# Substitutions in a nanobody against a Coemansia ankyrin

The target was an ankyrin from Coemansia.

Target sequence: MEHSEYSDFLTEADIIAAPKLSNDKKRELVSQSFARTASNGDVNALERVWETCRGSQWVDIDYRDDQGSTPLICASCFGHTHIAELLLEYGASPHTPKG

Starting nanobody, numbered sequentially rather than by an antibody scheme: QVQLVESGGGLVQPGGSLRLSCAASGFTSAIIIMSWVRQAPGEGFEWVSSILIDGEVYDGDSAKGRFTTSRDDAKNTLYLQMSNLQPEDTGVYYCATGILGEESIRAGSWGQGTQVTVSS

The predicted pose of the binder on its target:
């Protein structure tokens, strides 16, 4: 790939690329974002994140937070029933104990 | 859509300090990366720093040792604490986002920028 002098215009892709994140790190961040929407009870955000990221390829539906909780565990604990139903529809494991 | 508004710029003397803020609003749940970018008069854009949603900070060469990047998640506000400012730090400082995209993370919004001028 030919190296060019930095242009007068930084592209939006250059902003994302500047931290030089690995694909594993990017997947972790996307999964963390999804988990936060479940914990917050934000149904619209959860659905948009899932559709945007093609959930099955990038989001780890059973991602464990710092406390070992999955999105389904968090949604269930906080009584976010509709989110829990969506998570099961998206393929979340119903038998994932808190670790 | 995410909207970004920068503030906190101004005129300072060499060696001085400023704290820039960038308030995010709209669909902030999609934000994965928030970044500071600057442009000196007559020059191209320079990446200053980024902060990820997990709190990890990545600094460009201009930020190391002098600038501290942080975020208040509750307010969806990005901060840049600048110290020991020099004339070469003069420029417009922009806030920009990386957001959830189809394959991973894609470019989001830019703010309008806030002017920083370092002059005696």
């Amino acid at each position: 790939m030919e190296h060019s002098e930095y242009s007068d215009f930084l592209t939006e892709a250059d902003i994302i690329a500047a931290p030089k994140l690995s694909n594993d790190k990017k997947r972790e961040l996307v999964s963390q974002s999804f988990a936060r929407t479940a914990s917050n009870g934000d149904v619209n955000a959860l659905e948009r994140v899932w559709e945007t990221c093609r959930g099955s390829q990038w989001v780890d539906i059973d991602y464990r937070d710092d406390q070992g909780s999955t999105p389904l565990i968090c949604a269930s604990c906080f009584g976010h029933t509709h989110i829990a139903e969506l998570l099961l529809e998206y393929g979340a494991s119903p038998h994932t104990p808190k670790g | 859509q995410v909207q970004l508004v920068e503030s906190g710029g101004g005129l300072v003397q060499p060696g001085g300090s400023l704290r820039l803020s960038c308030a995010a609003s709209g669909f902030t749940s999609a934000i994965i990366i928030m970044s500071w970018v600057r442009q000196a008069p007559g020059e191209g854009f320079e990446w200053v720093s980024s902060i990820l949603i997990d709190g990890e900070v990545y600094d460009g060469d201009s930020a190391k040792g002098r600038f501290t990047t942080s975020r208040d998640d509750a307010k969806n506000t990005l901060y840049l604490q600048m110290s020991n400012l020099q004339p070469e730090d003069t420029g417009v400082y922009y806030c920009a986002t990386g957001i959830l995209g189809e394959e991973s993370i894609r470019a989001g919004s830019w703010g309008q920028g806030t002017q920083v001028t370092v002059s005696s």

All structures and effects of substitutions described here were computational predictions, not measurements.

## Trial 1: I to Y at position 105

Changing I to Y at position 105, in the binder's CDR3, was predicted to be damaging. The isoleucine had rested against target I16 and K26, whereas the tyrosine met target A18 in an altered binding pose. Other CDR3 residues lost contact with target E12, V49 and W58, suggesting that the ring could not fit without disturbing the loop. The starting sequence remained the working design.

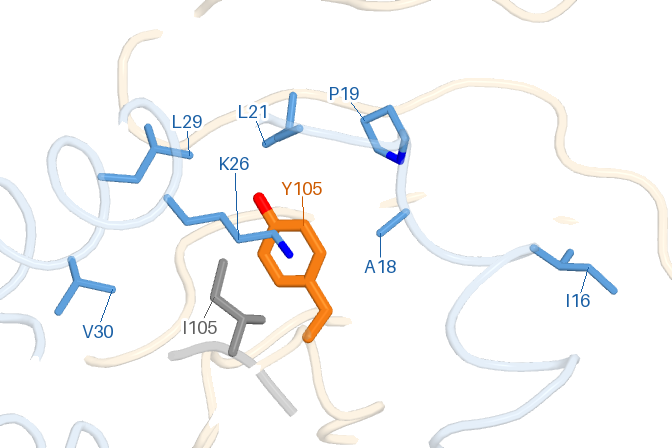
I to Y at position 105, with the old side chain in gray, the new one in orange and target residues, including I16, A18 and K26, in blue. These views use one predicted model apiece and draw its polar contacts as dashes; the discussion ignores those that don't recur across predictions.

## Trial 2: A to R at position 107

A to R at position 107, also in CDR3, was predicted to be deleterious and was dropped. The alanine had sat against target E12, but the arginine only grazed target I16 and formed no salt bridge with E12. A new salt bridge between binder D73 and target R36 did not compensate. Opposite charges need suitable geometry to pair, and arginine may have been too long here.

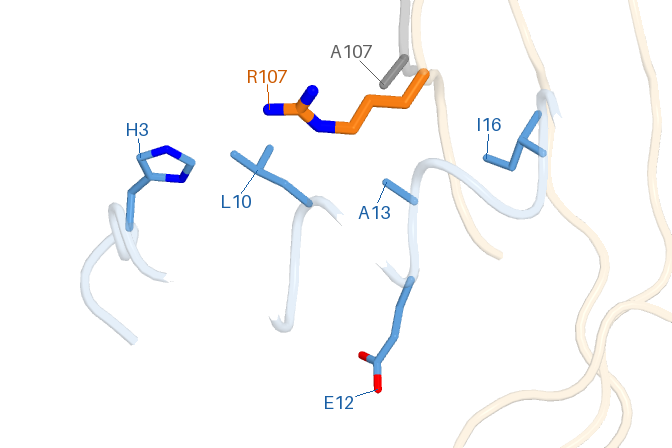
A to R at position 107, near target E12, A13 and I16.

## Trial 3: L to G at position 52

In CDR2, L to G at position 52 was predicted to be damaging. The leucine had formed a hydrophobic cluster with target L21 and L29, while glycine, which lacks a side chain, hardly reached L29. The loss of buried nonpolar surface was the likely cost, and the leucine stayed.

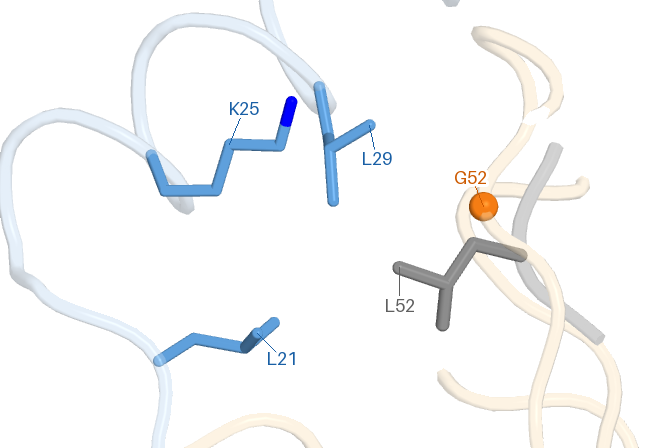
L to G at position 52, with target L21, K25 and L29.

## Trial 4: A to Y at position 107

The CDR3 substitution A to Y at position 107 was predicted to be deleterious. In place of alanine's contact with target E12, the tyrosine lay against target A17 and made backbone-mediated hydrogen bonds with D14 and A17. However, the nanobody moved, separating binder W47 from target A18, binder L52 from target L21 and binder D54 from target L29. These losses probably outweighed the local gains, and the working design was unchanged.

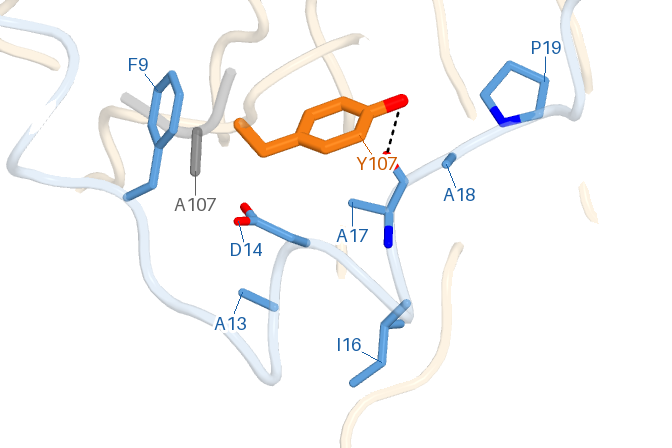
A to Y at position 107, among target residues including D14, I16 and A17.

## Trial 5: F to L at position 27

F to L at position 27, in CDR1, was predicted to be severely damaging. The phenylalanine had leaned on target A45 and R48, but the leucine found no lasting partner. The binder settled differently and lost CDR3 contacts with target V49 and W58. Although both residues are hydrophobic, the reach and flat face of the ring seemed necessary to secure this edge, so F27 was retained.

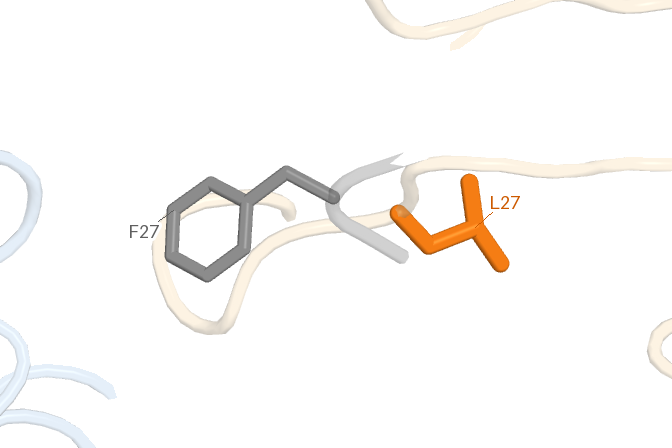
F to L at position 27, with the old binder superimposed on the new pose and no target residue near enough to draw.

## Trial 6: D to Q at position 54

A deleterious effect was predicted for D to Q at position 54, in CDR2, and it was not adopted. The glutamine preserved aspartate's contact with target L29 but, being uncharged, lost the salt bridge to target K25. The pose also changed, and binder L52 left target L21. The charge pair had plausibly helped to hold CDR2 in place.

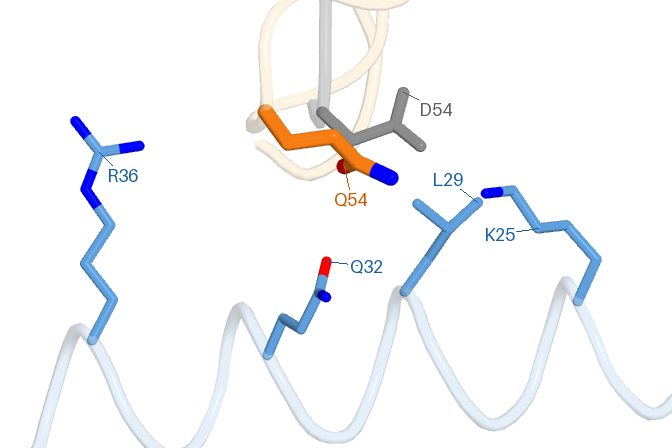
D to Q at position 54, with target K25, L29, Q32 and R36.

## Trial 7: S to G at position 104 and A to P at position 107

Together, S to G at position 104 and A to P at position 107 were predicted to be advantageous, and both CDR3 substitutions entered the working design. The serine had rested on target W58, whereas the glycine only skimmed V30, C53 and W58. The proline kept alanine's contact with target E12 and added A13 and I16. Elsewhere, binder E102 gained a backbone hydrogen bond to target W58, while binder F45 and I105 lost target F9 and I16, respectively.

Glycine permits unusual backbone angles and proline restricts the backbone, so the pair may have reshaped the loop to fit. This trial alone could not divide the credit.

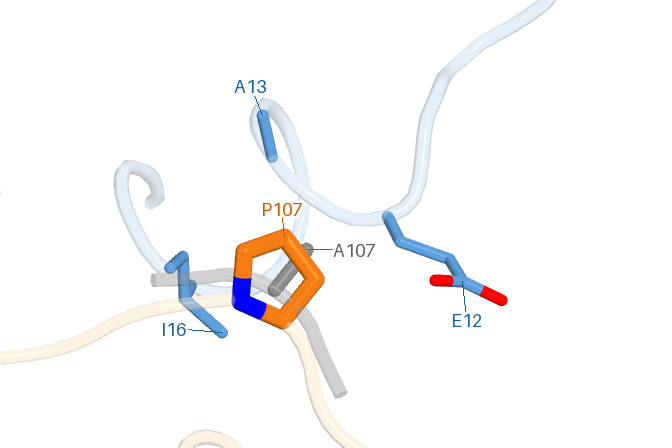
A to P at position 107, beside target E12, A13 and I16.

## Trial 8: L to K at position 52 and I to V at position 105

Combining L to K at position 52 in CDR2 with I to V at position 105 in CDR3 was predicted to be highly deleterious, and neither was kept. The leucine had contacted target L21 and L29, and the isoleucine target K26. The variant could not be placed reliably on the target, leaving no new contacts to interpret. A positive charge in a nonpolar patch near target K25 was a plausible culprit, but the shorter valine could also have contributed.

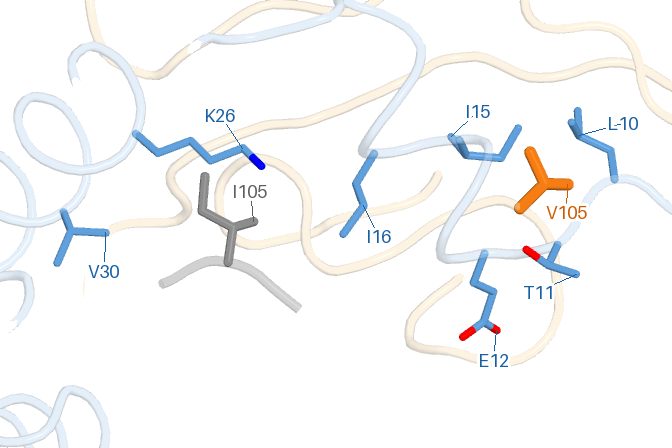
I to V at position 105, with the variant superimposed on the earlier design's pose near target I16, K26 and V30.

## Trial 9: Y to N at position 58

Y to N at position 58, in CDR2, was predicted to be strongly damaging. The tyrosine had covered target loop residues P19 and L21, and the small, polar asparagine held on to neither. As the binder repositioned, its V37, W47 and L52 lost contact with target I15, A18 and L21, respectively. The ring appeared to support a wider hydrophobic patch, and it stayed.

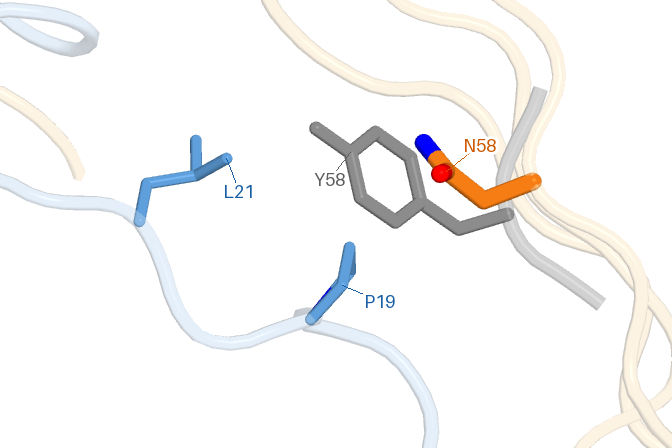
Y to N at position 58, with target P19 and L21.

## Trial 10: A to S at position 30

In CDR1, A to S at position 30 was predicted to be neutral. Neither residue engaged the target consistently, so the added hydroxyl probably had little to gain or disrupt. The working design kept its alanine.

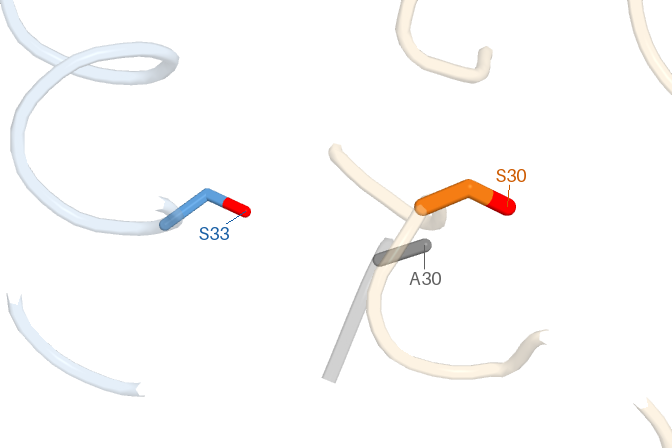
A to S at position 30, near target S33.

## Trial 11: G to T at position 101

G to T at position 101, in CDR3, was predicted to be tolerated, with essentially no change, and was not carried forward. The glycine had lightly brushed target T52 and C53, and the threonine brushed only T52. Binder L100 exchanged target V49 for T52, and binder E102 lost its backbone hydrogen bonds with target T52 and W58. The contacts did not explain why those losses cost so little.

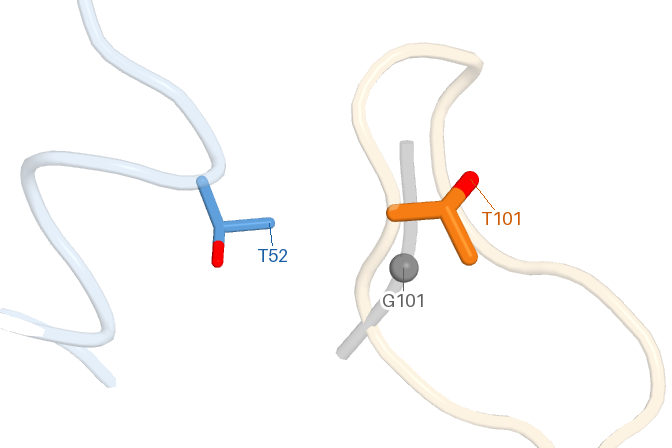
G to T at position 101, beside target T52.

## Trial 12: L to Y at position 100

L to Y at position 100, in CDR3, was predicted to be beneficial and joined the working design. The leucine had contacted target V30, V49 and C53. The tyrosine gave up V30 but lay along target R48, V49, T52 and C53, on successive turns of a helix. Its broad ring probably covered that face more fully, while its hydroxyl would suit the partly polar surroundings.

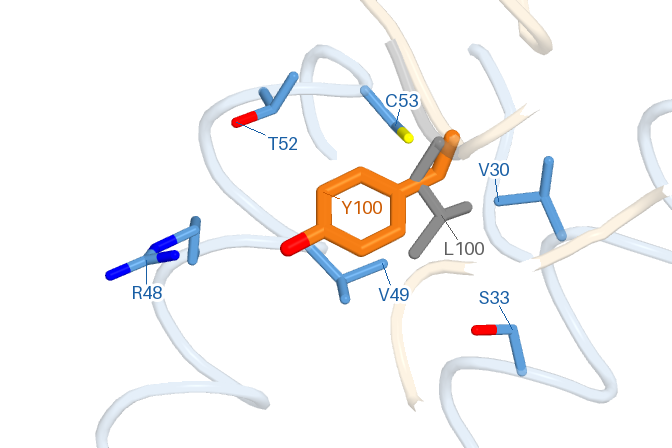
L to Y at position 100, with target residues including R48, V49, T52 and C53.

## Trial 13: I to Y at position 33

An advantageous effect was predicted for I to Y at position 33, in CDR1, and the working design took it on. The isoleucine had scarcely reached target L21, whereas the tyrosine lay against target A18 and P19. Aromatic rings often stack well on proline, which may explain the gain.

The pose adjusted too: binder S35 hydrogen-bonded to the backbone of target A17, and binder V37 and F45 met target A17 and A13, respectively. Binder W47 and Y58 gave up the target residues now covered by the new ring, and binder P107 left target E12.

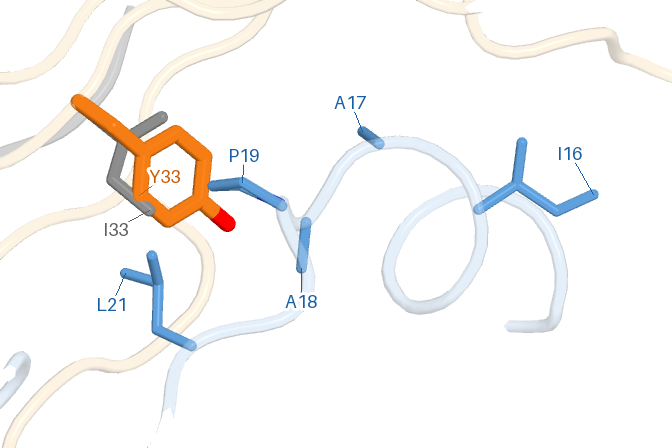
I to Y at position 33, with target A17, A18, P19 and L21.

## Trial 14: G to E at position 101

Changing G to E at position 101, in CDR3, was predicted to be severely deleterious, so the glycine stayed. Glycine's faint contact with target T52 and C53 narrowed to T52 alone. Binder Y100 lost target R48, and the backbone hydrogen bond between binder E102 and target T52 disappeared.

Threonine had broken that same bond without penalty in an earlier working design, so neither this loss nor simply having a side chain was a sufficient explanation. Another negative charge beside binder E102 and E103 may have unsettled the loop.

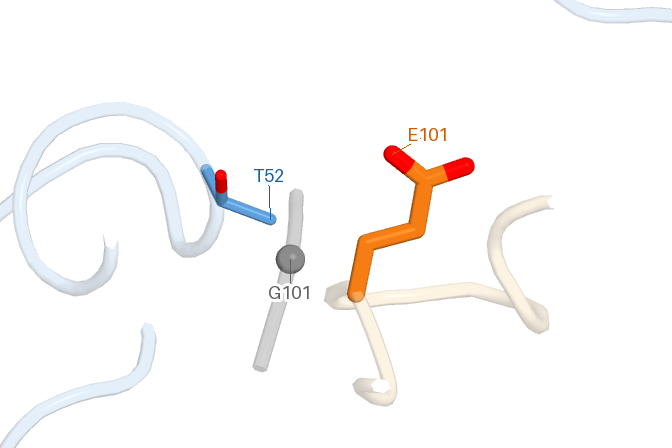
G to E at position 101 near target T52, with the old binder superimposed on the new pose.

## Trial 15: G to S at position 104

G to S at position 104, which restored the original CDR3 residue, was predicted to be strongly damaging. The glycine had skimmed target V30, C53 and W58, while the serine made only marginal contact with target K26. Binder E102 lost its backbone hydrogen bond with target T52, and binder E103 its salt bridge with target R54.

This reversal isolated one substitution from trial 7. The glycine mattered in the current working design, probably through loop shape, and was kept. The proline's separate contribution remained unknown.

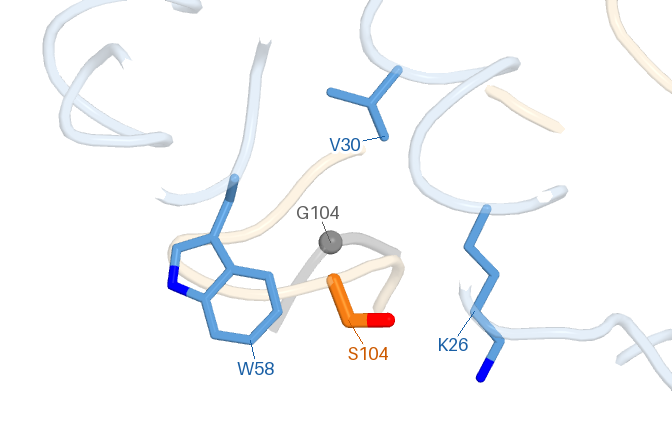
G to S at position 104, with target K26, V30 and W58.

## Trial 16: S to K at position 109

Near the end of CDR3, S to K at position 109 was predicted to be highly deleterious and was discarded. The serine had no regular partner, and the lysine just reached target S4 and E5. Binder V2 and I99 gained contacts with target E5 and Y6, respectively, but the salt bridge from binder E103 to target R54 disappeared. That loss may have contributed, though the contacts did not fully explain so large an effect.

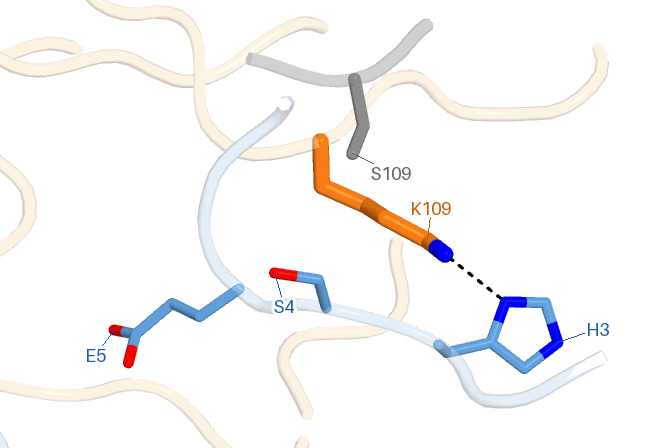
S to K at position 109, near target H3, S4 and E5.

## Trial 17: G to R at position 108

G to R at position 108, in CDR3, was predicted to be damaging, and the glycine was retained. Neither residue made a persistent contact with the target, so the interface offered no direct explanation. The loop may have needed glycine's flexibility after binder P107.

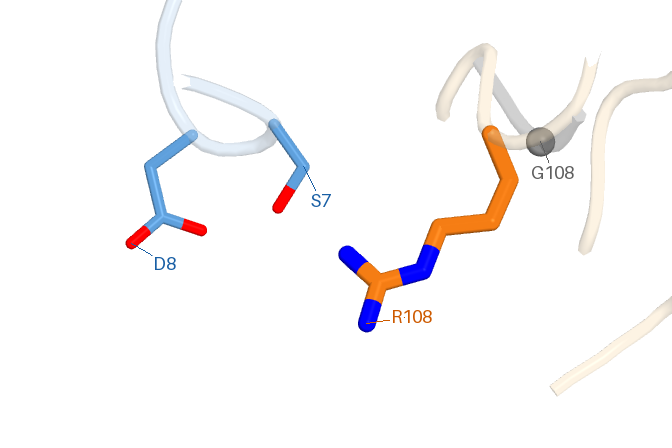
G to R at position 108, near target S7 and D8.

## The final design

The best design overall emerged from trial 13. It carried I to Y at position 33, L to Y at position 100, S to G at position 104 and A to P at position 107. Together these were predicted to be highly advantageous over the start, and the interface was modelled with confidence.

Final sequence: QVQLVESGGGLVQPGGSLRLSCAASGFTSAIIYMSWVRQAPGEGFEWVSSILIDGEVYDGDSAKGRFTTSRDDAKNTLYLQMSNLQPEDTGVYYCATGIYGEEGIRPGSWGQGTQVTVSS

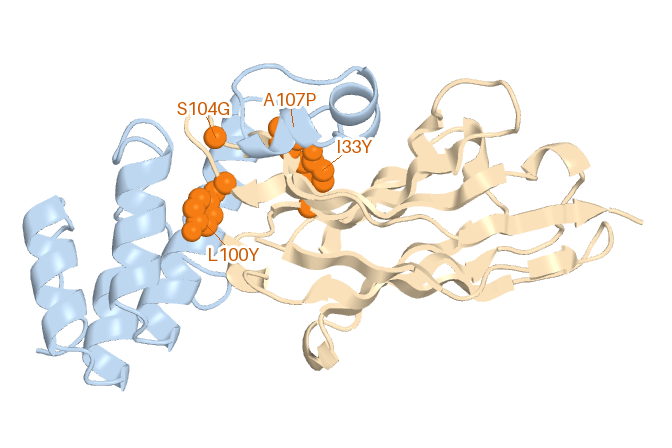
The whole final complex, with the target in pale blue, the binder in pale orange and side chains that differ from the start as orange spheres.

## What the predictions favored against this target

The predictions favored aromatic binder residues on two target surfaces. F27 and Y100 met the helix spanning target R48 to C53, while Y33 and Y58 covered the loop containing target A18, P19 and L21. Hydrophobic binder residues I32, L52 and I53 gathered around target L29, and acidic D54 and E56 paired with target K25. Framework residues V37, F45, W47 and W110 cradled the target's A13 to A17 helix, although they were never varied.

In CDR3, the predictions favored glycine at positions 104 and 108, with proline at 107 accepted alongside G104. They disfavored shrinking binder F27, L52 or Y58, removing the charge at 54, and placing tyrosine at 105 or either tyrosine or arginine at 107. The charged residues tried at 101, 108 and 109 were also predicted to be damaging, even though those positions had little direct contact with the target.